# Side-chain changes in a minibinder against a CULT domain-containing protein

Target, a CULT domain-containing protein: MYAFRNGGRQGDETTPSVRQKIEKKAGEDEALFCKSCSNRITHRDQTISVSGSHTHTFFNPDGIVFELGCFRNAPGCLPAGEVTSEFTWFSGHVWCFALCRVCGVHLGWHYEMGESVFLGLILARLRE

Starting minibinder, 85 residues: MSKREKLEKLLLELSSTQGGEEAIEALVRKYIDDEEEAEKIAKTLKELAKEAKEEVKKEGLKTEESAKKNQEKFMEAVLKIIKEN

The two are predicted to dock like this:
Amino acid sequence: MYAFRNGGRQGDETTPSVRQKIEKKAGEDEALFCKSCSNRITHRDQTISVSGSHTHTFFNPDGIVFELGCFRNAPGCLPAGEVTSEFTWFSGHVWCFALCRVCGVHLGWHYEMGESVFLGLILARLRE
Amino acid sequence: MSKREKLEKLLLELSSTQGGEEAIEALVRKYIDDEEEAEKIAKTLKELAKEAKEEVKKEGLKTEESAKKNQEKFMEAVLKIIKEN
Repeated sequence: MYAFRNGGRQGDETTPSVRQKIEKKAGEDEALFCKSCSNRITHRDQTISVSGSHTHTFFNPDGIVFELGCFRNAPGCLPAGEVTSEFTWFSGHVWCFALCRVCGVHLGWHYEMGESVFLGLILARLRE
Repeated sequence: MSKREKLEKLLLELSSTQGGEEAIEALVRKYIDDEEEAEKIAKTLKELAKEAKEEVKKEGLKTEESAKKNQEKFMEAVLKIIKEN
């Protein structure tokens, strides 16, 4: 676990300003949390590119816009609903919902193609 | 199923699935029996989806409020077509 996070280490009451900035800006130490309940969802070191980009903007048929970030793993999510290939945004992949494991809010989708698995997470529903 | 209920189911599925124009086409035809009406609705929804996508490319995704506004335009356009038939 790359857990050199801001405030995650034991230590003294004194925290040098420079050390805080370094820990805060290190991508490996930046966890991503459910915006609704603060459950830890994933980490920036799980970031991947799919179809040439980490981020993708999709519109569902109802006109709702989703900006997704693609991640290899997101342990804070739980797969939900029926797995289907219908109308998938990522060609060749089947999908189902990905919910926050703690509060159940819809955070994005699980995607699978063969042994390849990833999550597309709605970035507006995550926070640092 | 009444015409109103079919419209409500159509809009629910459109909000809960993925895809784009192909999903619009398929779902509209699943719920709207009249061929001419289905064609008008599908064309209109595809145009609104393209407009929404172009807005995001120019301005970036601003807020959930912008997404809700696009959804409201979508709803109004469908209701207008339904009422005129």

The site on the target had two parts: a strand-loop-strand segment from Phe59 to Val65, with Pro61 and Asp62 at its turn, and an aromatic cluster including Phe87, Trp89, Trp95 and Tyr111. The binder's four helices gathered around the first part, while Gln18 and Gly19, in the loop after helix 1, reached the second. All structures and binding outcomes here were computed rather than measured. Each variant was built on the best design so far, called the template, and compared with it.

## L11H, Q18L and G19L

The L11H, Q18L and G19L variant's predicted affinity fell sharply. Binder Gln18 had hydrogen-bonded to target Trp89 and Tyr111, and binder Gly19 to target Phe87 and Trp89, whereas binder Leu11 had only grazed target Asp62. No reliable pose emerged. Disruption of the loop was a likely cause, though the three changes were not separated.

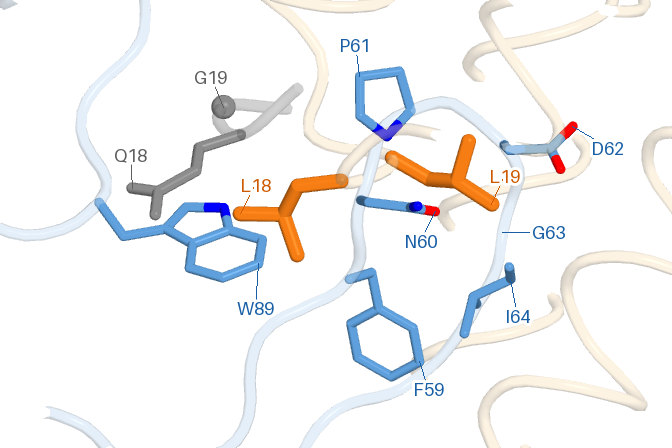
Q18L and G19L overlaid on the template's pose near target Phe59 to Ile64 and Trp89, with old side chains gray, new ones orange and target residues blue. Each close-up shows one of several predicted models, with close polar atoms joined by dashes; the text follows the consensus of the predictions, so the two can differ.

## Q18P, Q71Y and I82V

As a result of Q18P, Q71Y and I82V, much of the predicted affinity was lost. The binder could not be placed with confidence. Proline lacks the side-chain amide of binder Gln18 and restricts the backbone, either of which could have upset the loop. Binder Gln71 had also hydrogen-bonded to target Asp62, while binder Ile82 had made no lasting contact.

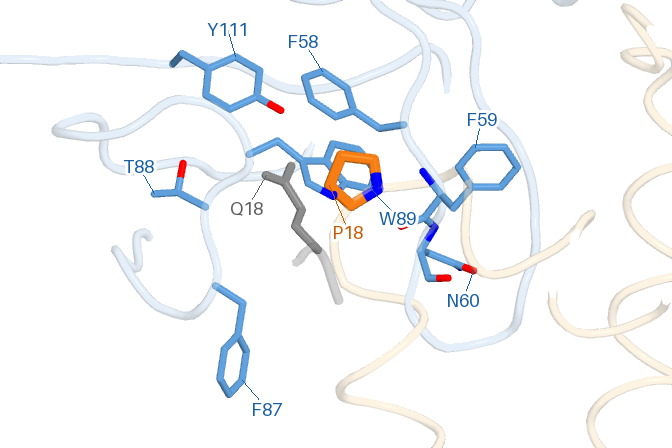
Q18P overlaid on the template's pose, with target Phe87, Thr88, Trp89 and Tyr111.

## E64P

When it came to E64P, modelled binding got much worse. Binder Glu64 had only brushed target Arg125, so its contacts did not explain why the pose became uncertain. Proline has no backbone NH to donate and may have disturbed helix 4.

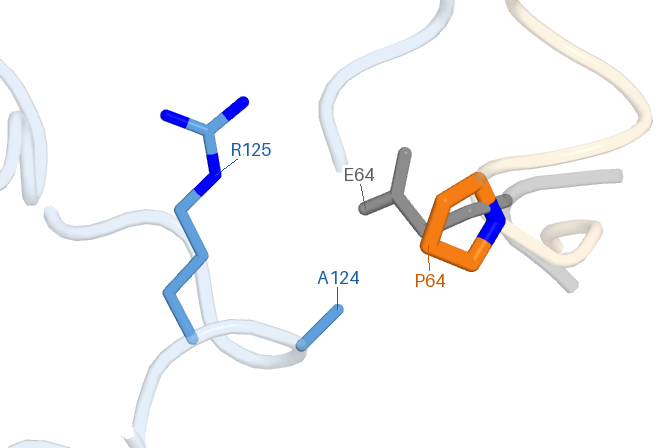
E64P overlaid on the template's pose beside target Ala124 and Arg125.

## S16T

Here S16T greatly raised predicted binding. At the end of binder helix 1, Ser16 had made glancing contact with target Trp95 and Phe97, whereas threonine packed against Phe97. Threonine keeps the hydroxyl and adds a methyl group, which probably gave the aromatic ring a better nonpolar partner. This variant became the template.

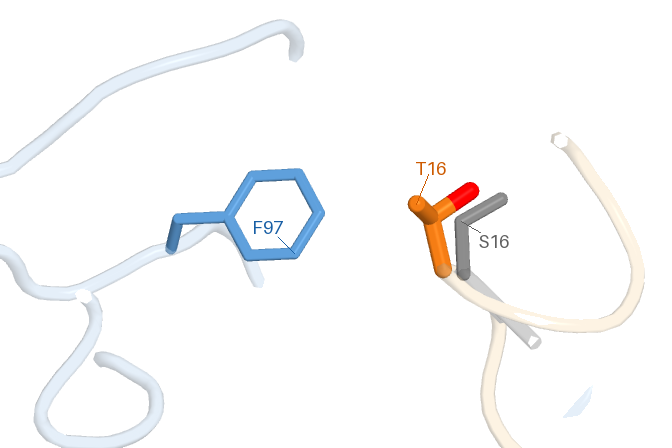
S16T beside target Phe97.

## Q18L

When the binder took on Q18L alone, the result was a large loss of predicted binding. Binder Gln18 had lain against target Trp89, Trp95 and Tyr111, hydrogen-bonding to Tyr111 and the Trp89 backbone. Leucine gave no dependable pose, suggesting that this pocket needed a polar partner despite its aromatic lining.

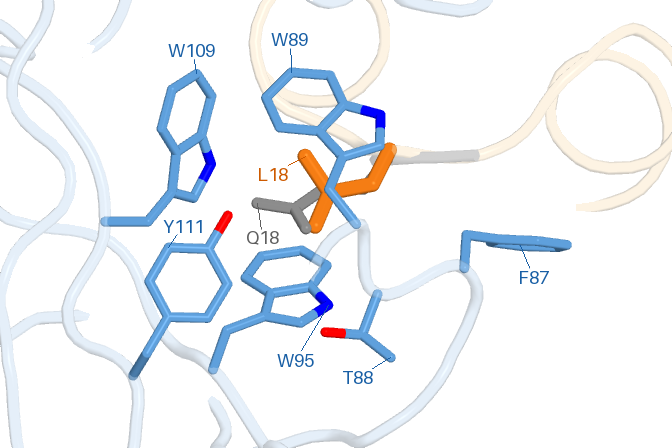
Q18L among target Trp89, Trp95, Trp109 and Tyr111.

## L14K and E22D

L14K with E22D was strongly unfavorable for computed binding. In helix 1, binder Lys14 still lay against target Pro61, and added a hydrogen bond to its backbone and a salt bridge to target Asp62. In helix 2, the shorter Asp22 lost most of the binder glutamate's contact with target Phe87. That loss, or the cost of partly burying a charge, may have outweighed the new bonds.

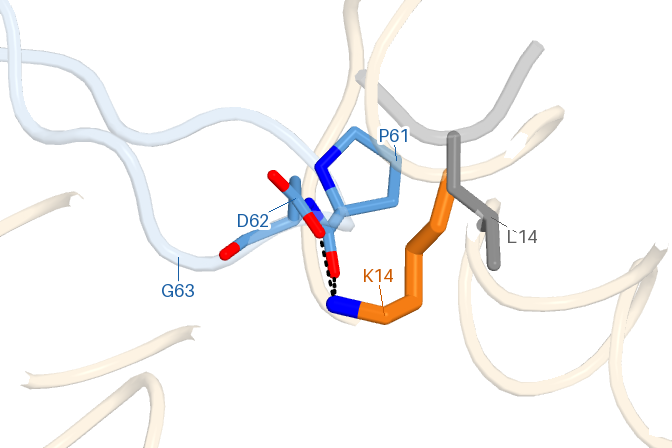
L14K beside target Pro61, Asp62 and Gly63.

## A52N and V56T

The A52N and V56T variant's predicted affinity increased. Both changes lay in binder helix 3. Asn52 kept alanine's contact with target Gly63 and added a hydrogen bond to the target's Asp62 backbone. Binder Thr56, shaped much like valine, still met target Phe59 and Val65. The new bond was a plausible contributor, but neither change was tested alone and other contacts shifted too. Both were carried forward.

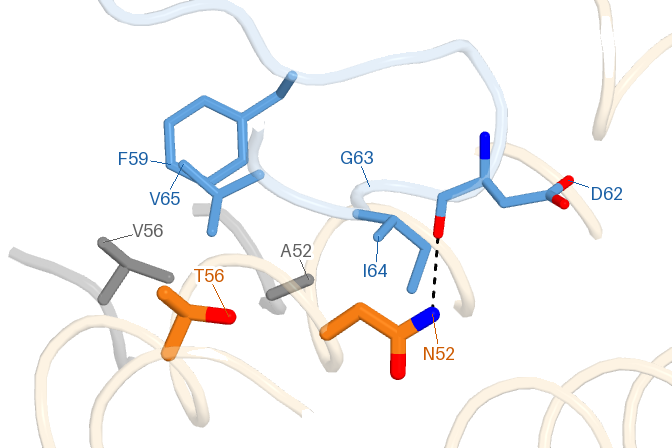
A52N and V56T along target Phe59 and Asp62 to Val65.

## S15A and Q18M

As a result of S15A and Q18M, a great deal of computed affinity was lost. Binder Met18 touched much of the aromatic cluster but lacked glutamine's hydrogen bonds, and binder Gly19 lost its bond to target Trp89. Binder Ala15 gained a backbone hydrogen bond to target Asn60. Broader packing apparently could not replace the loop's polar contacts.

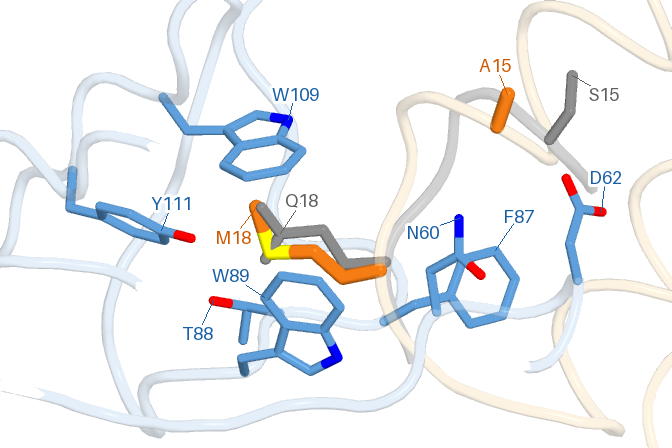
Q18M and S15A with target Asn60, Asp62, Trp89, Trp109 and Tyr111.

## Q18N, A26P and A67E

When it came to Q18N, A26P and A67E, predicted binding got better. Binder Asn18, a shorter amide, preserved the hydrogen bonds to target Trp89 and Tyr111 and also met target Thr88. Binder Pro26 rested on target Phe87 as alanine had. In helix 4, binder Glu67 formed a new salt bridge with target Arg125. Any of these could have helped, and all three entered the template.

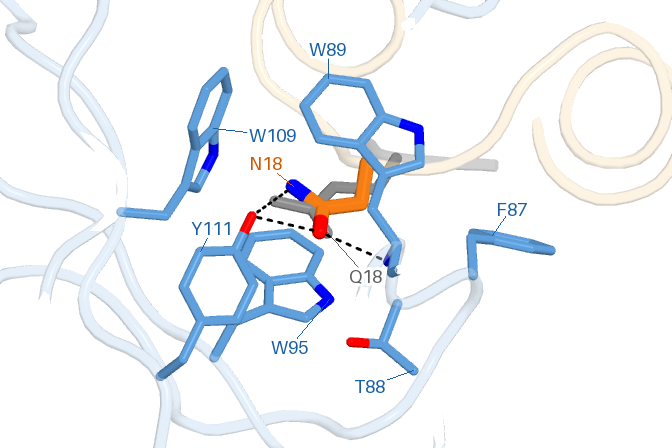
Q18N among target Thr88, Trp89, Trp95 and Tyr111.

## I24V, L27W and T56F

Here I24V, L27W and T56F kept modelled binding about steady. Binder Val24 still met target Pro61, and binder Phe56 still met target Phe59 and Val65. Binder Trp27 only skimmed target Phe87, where leucine had packed, but binder Glu22 settled against that ring and binder Lys30 paired with target Glu86. Gains and losses may have cancelled, and the template was unchanged.

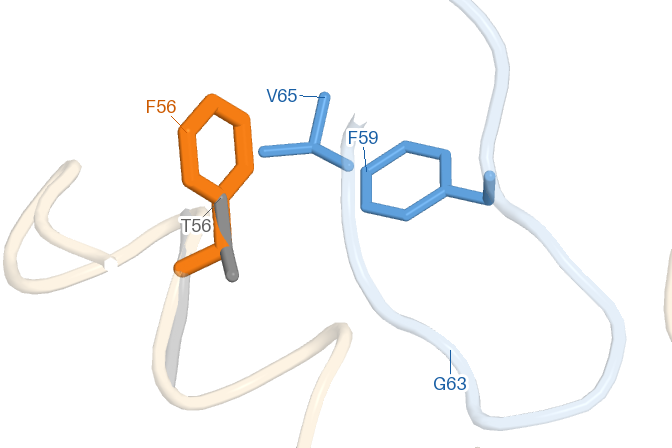
T56F beside target Phe59, Gly63 and Val65.

## N18F

When the binder took on N18F, the result was a steep drop in predicted binding. No trustworthy pose remained. Phenylalanine might seem a natural partner for an aromatic cluster, but it is bulkier than asparagine and its ring offers no equivalent of the amide. The result again pointed to a need for hydrogen bonds to target Trp89 and Tyr111.

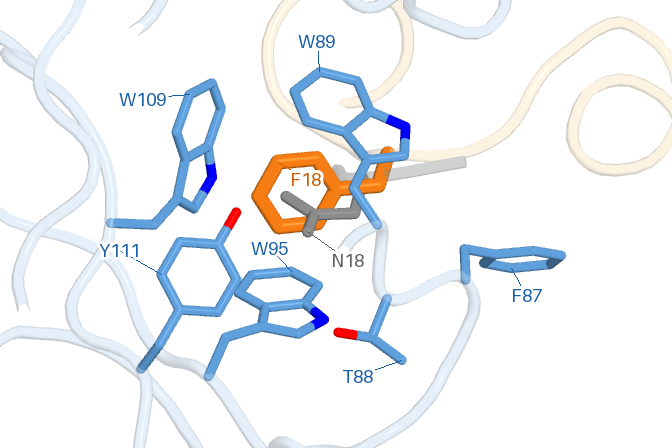
N18F among target Trp89, Trp95, Trp109 and Tyr111.

## S15A, T16A and M75L

Together, S15A, T16A and M75L were highly unfavorable for predicted binding. The binder's placement became uncertain. Its Thr16 had packed against target Phe97 and His106, its Ser15 had bonded through the backbone to target Asn60, and its Met75 had lacked stable contact. Given the earlier S16T result, trimming Thr16 was a reasonable suspect, although S15A could also have contributed.

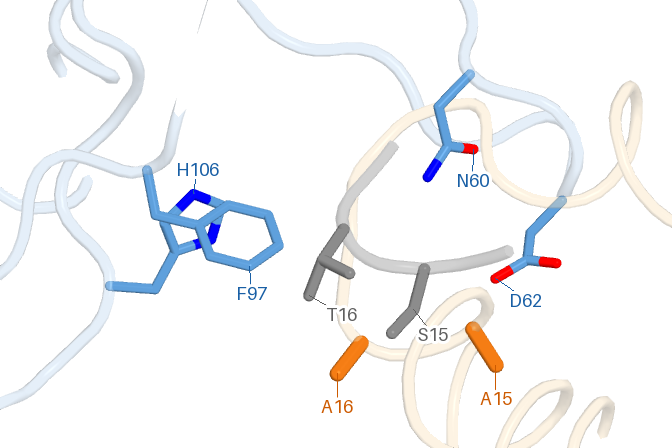
T16A and S15A overlaid on the template's pose near target Asn60, Asp62, Phe97 and His106.

## T17L and A49L

The T17L and A49L variant's expected affinity decreased markedly. Thr17, in the binder's loop, had touched target Pro61 and Trp95, spanning both parts of the site, while Ala49 in binder helix 3 had lain against target Asp62. Leucine may have crowded either spot, but without a reliable pose the cause stayed open.

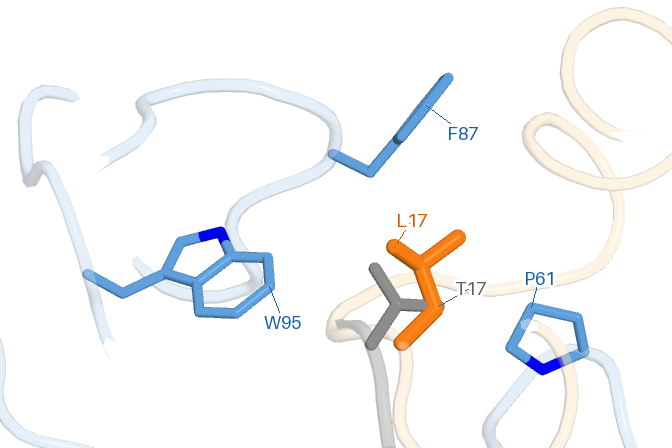
T17L with target Pro61, Phe87 and Trp95.

## L14F and E22P

As a result of L14F and E22P, predicted affinity dropped a long way. Binder Phe14 contacted target Asn60, Pro61 and Asp62, and binder Pro22 stayed at the fringe of target Phe87. However, binder Ser15 and Gly19 lost backbone hydrogen bonds to target Asn60 and Trp89, and binder Ala23 left target Pro61. The larger ring or the proline may have displaced the loop between them.

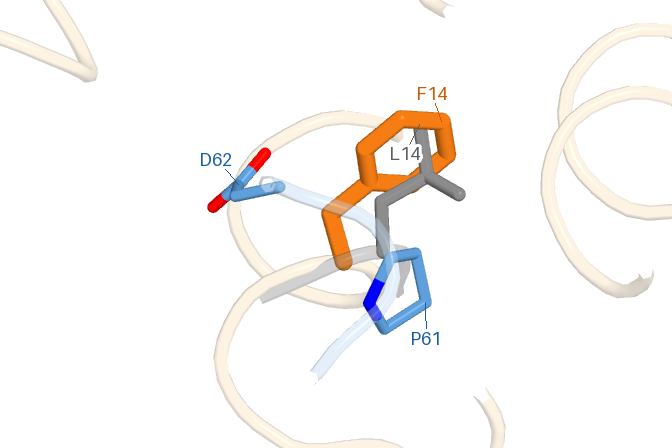
L14F beside target Pro61 and Asp62.

## K53I, K57E and Q71F

With K53I, K57E and Q71F, computed binding got better. In helix 3, binder Ile53 met target Phe59 and Gly63 as lysine had, while binder positions 57 and 71 had no persistent contact in either template or variant. Isoleucine may have suited the nonpolar ring better, but the contacts did not explain the gain. All three changes were kept.

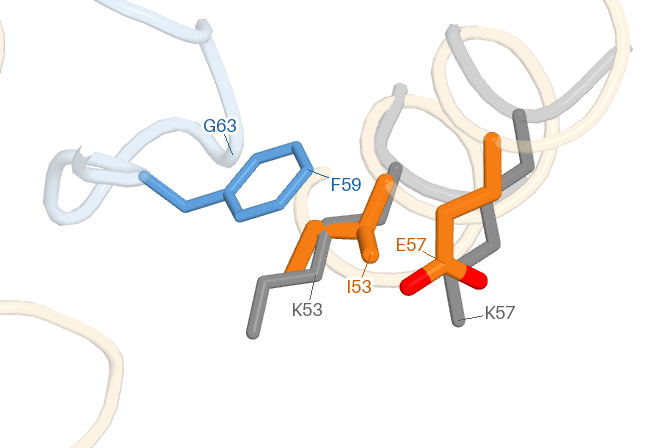
K53I and K57E with target Phe59 and Gly63.

## A23R, P26A and F74Y

Here A23R, P26A and F74Y sharply lowered predicted binding. Binder Arg23 gained a salt bridge to target Glu86, and binder Tyr74 a hydrogen bond to the target's Asp62 backbone. Yet binder position 23 no longer touched target Pro61, and binder positions 26 and 27 came away from target Phe87. The long arginine may have pushed helix 2 off these nonpolar surfaces. The template was retained.

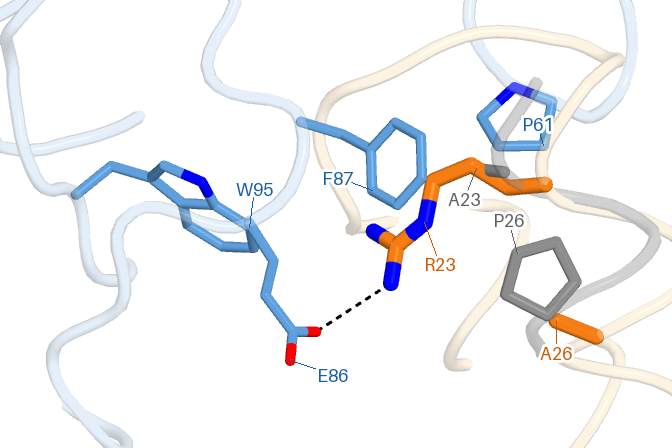
A23R and P26A with target Pro61, Glu86, Phe87 and Trp95.

## The final design and the target's preferences

The best design carried S16T, Q18N, A26P, A52N, K53I, V56T, K57E, A67E and Q71F. Its predicted binding was far better than that of the start, and its interface was modelled with confidence.

Final sequence: MSKREKLEKLLLELSTTNGGEEAIEPLVRKYIDDEEEAEKIAKTLKELAKENIEETEKEGLKTEESEKKNFEKFMEAVLKIIKEN

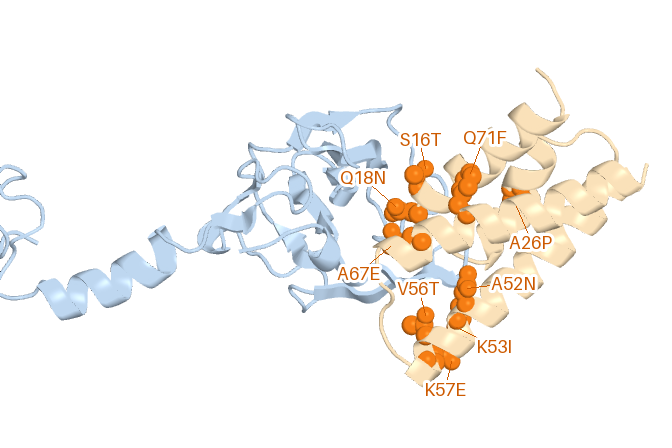
The final complex, with the target pale blue, the binder pale orange and side chains that differ from the start as orange spheres.

The predictions favored a binder anchored in the aromatic cluster by positions 16 to 19. The clearest preferences were threonine at 16, against target Phe97, and an amide at 18, either asparagine or glutamine, bonding to target Tyr111 and the Trp89 backbone. Binder Thr17 and Gly19 remained in every template, though their replacements were tried only alongside other changes.

Around target Pro61 and Phe87, the favored designs offered nonpolar packing from binder Leu14, a small Ala23, Pro26 and Leu27. Along binder helix 3, they had a small residue at 49, a hydrogen-bonding asparagine at 52 and isoleucine at 53, while 56 accepted valine, threonine or phenylalanine. An acid at binder position 67 complemented target Arg125. These preferences came from combined changes and were less certain.

The predictions disfavored nonpolar side chains at binder position 18 and proline at 64, as well as combinations that put bulkier or charged residues at 14, 17, 19, 23 or 49. They favored adding polar contacts where the loop's hydrogen bonds and the packing around target Pro61 and Phe87 largely survived.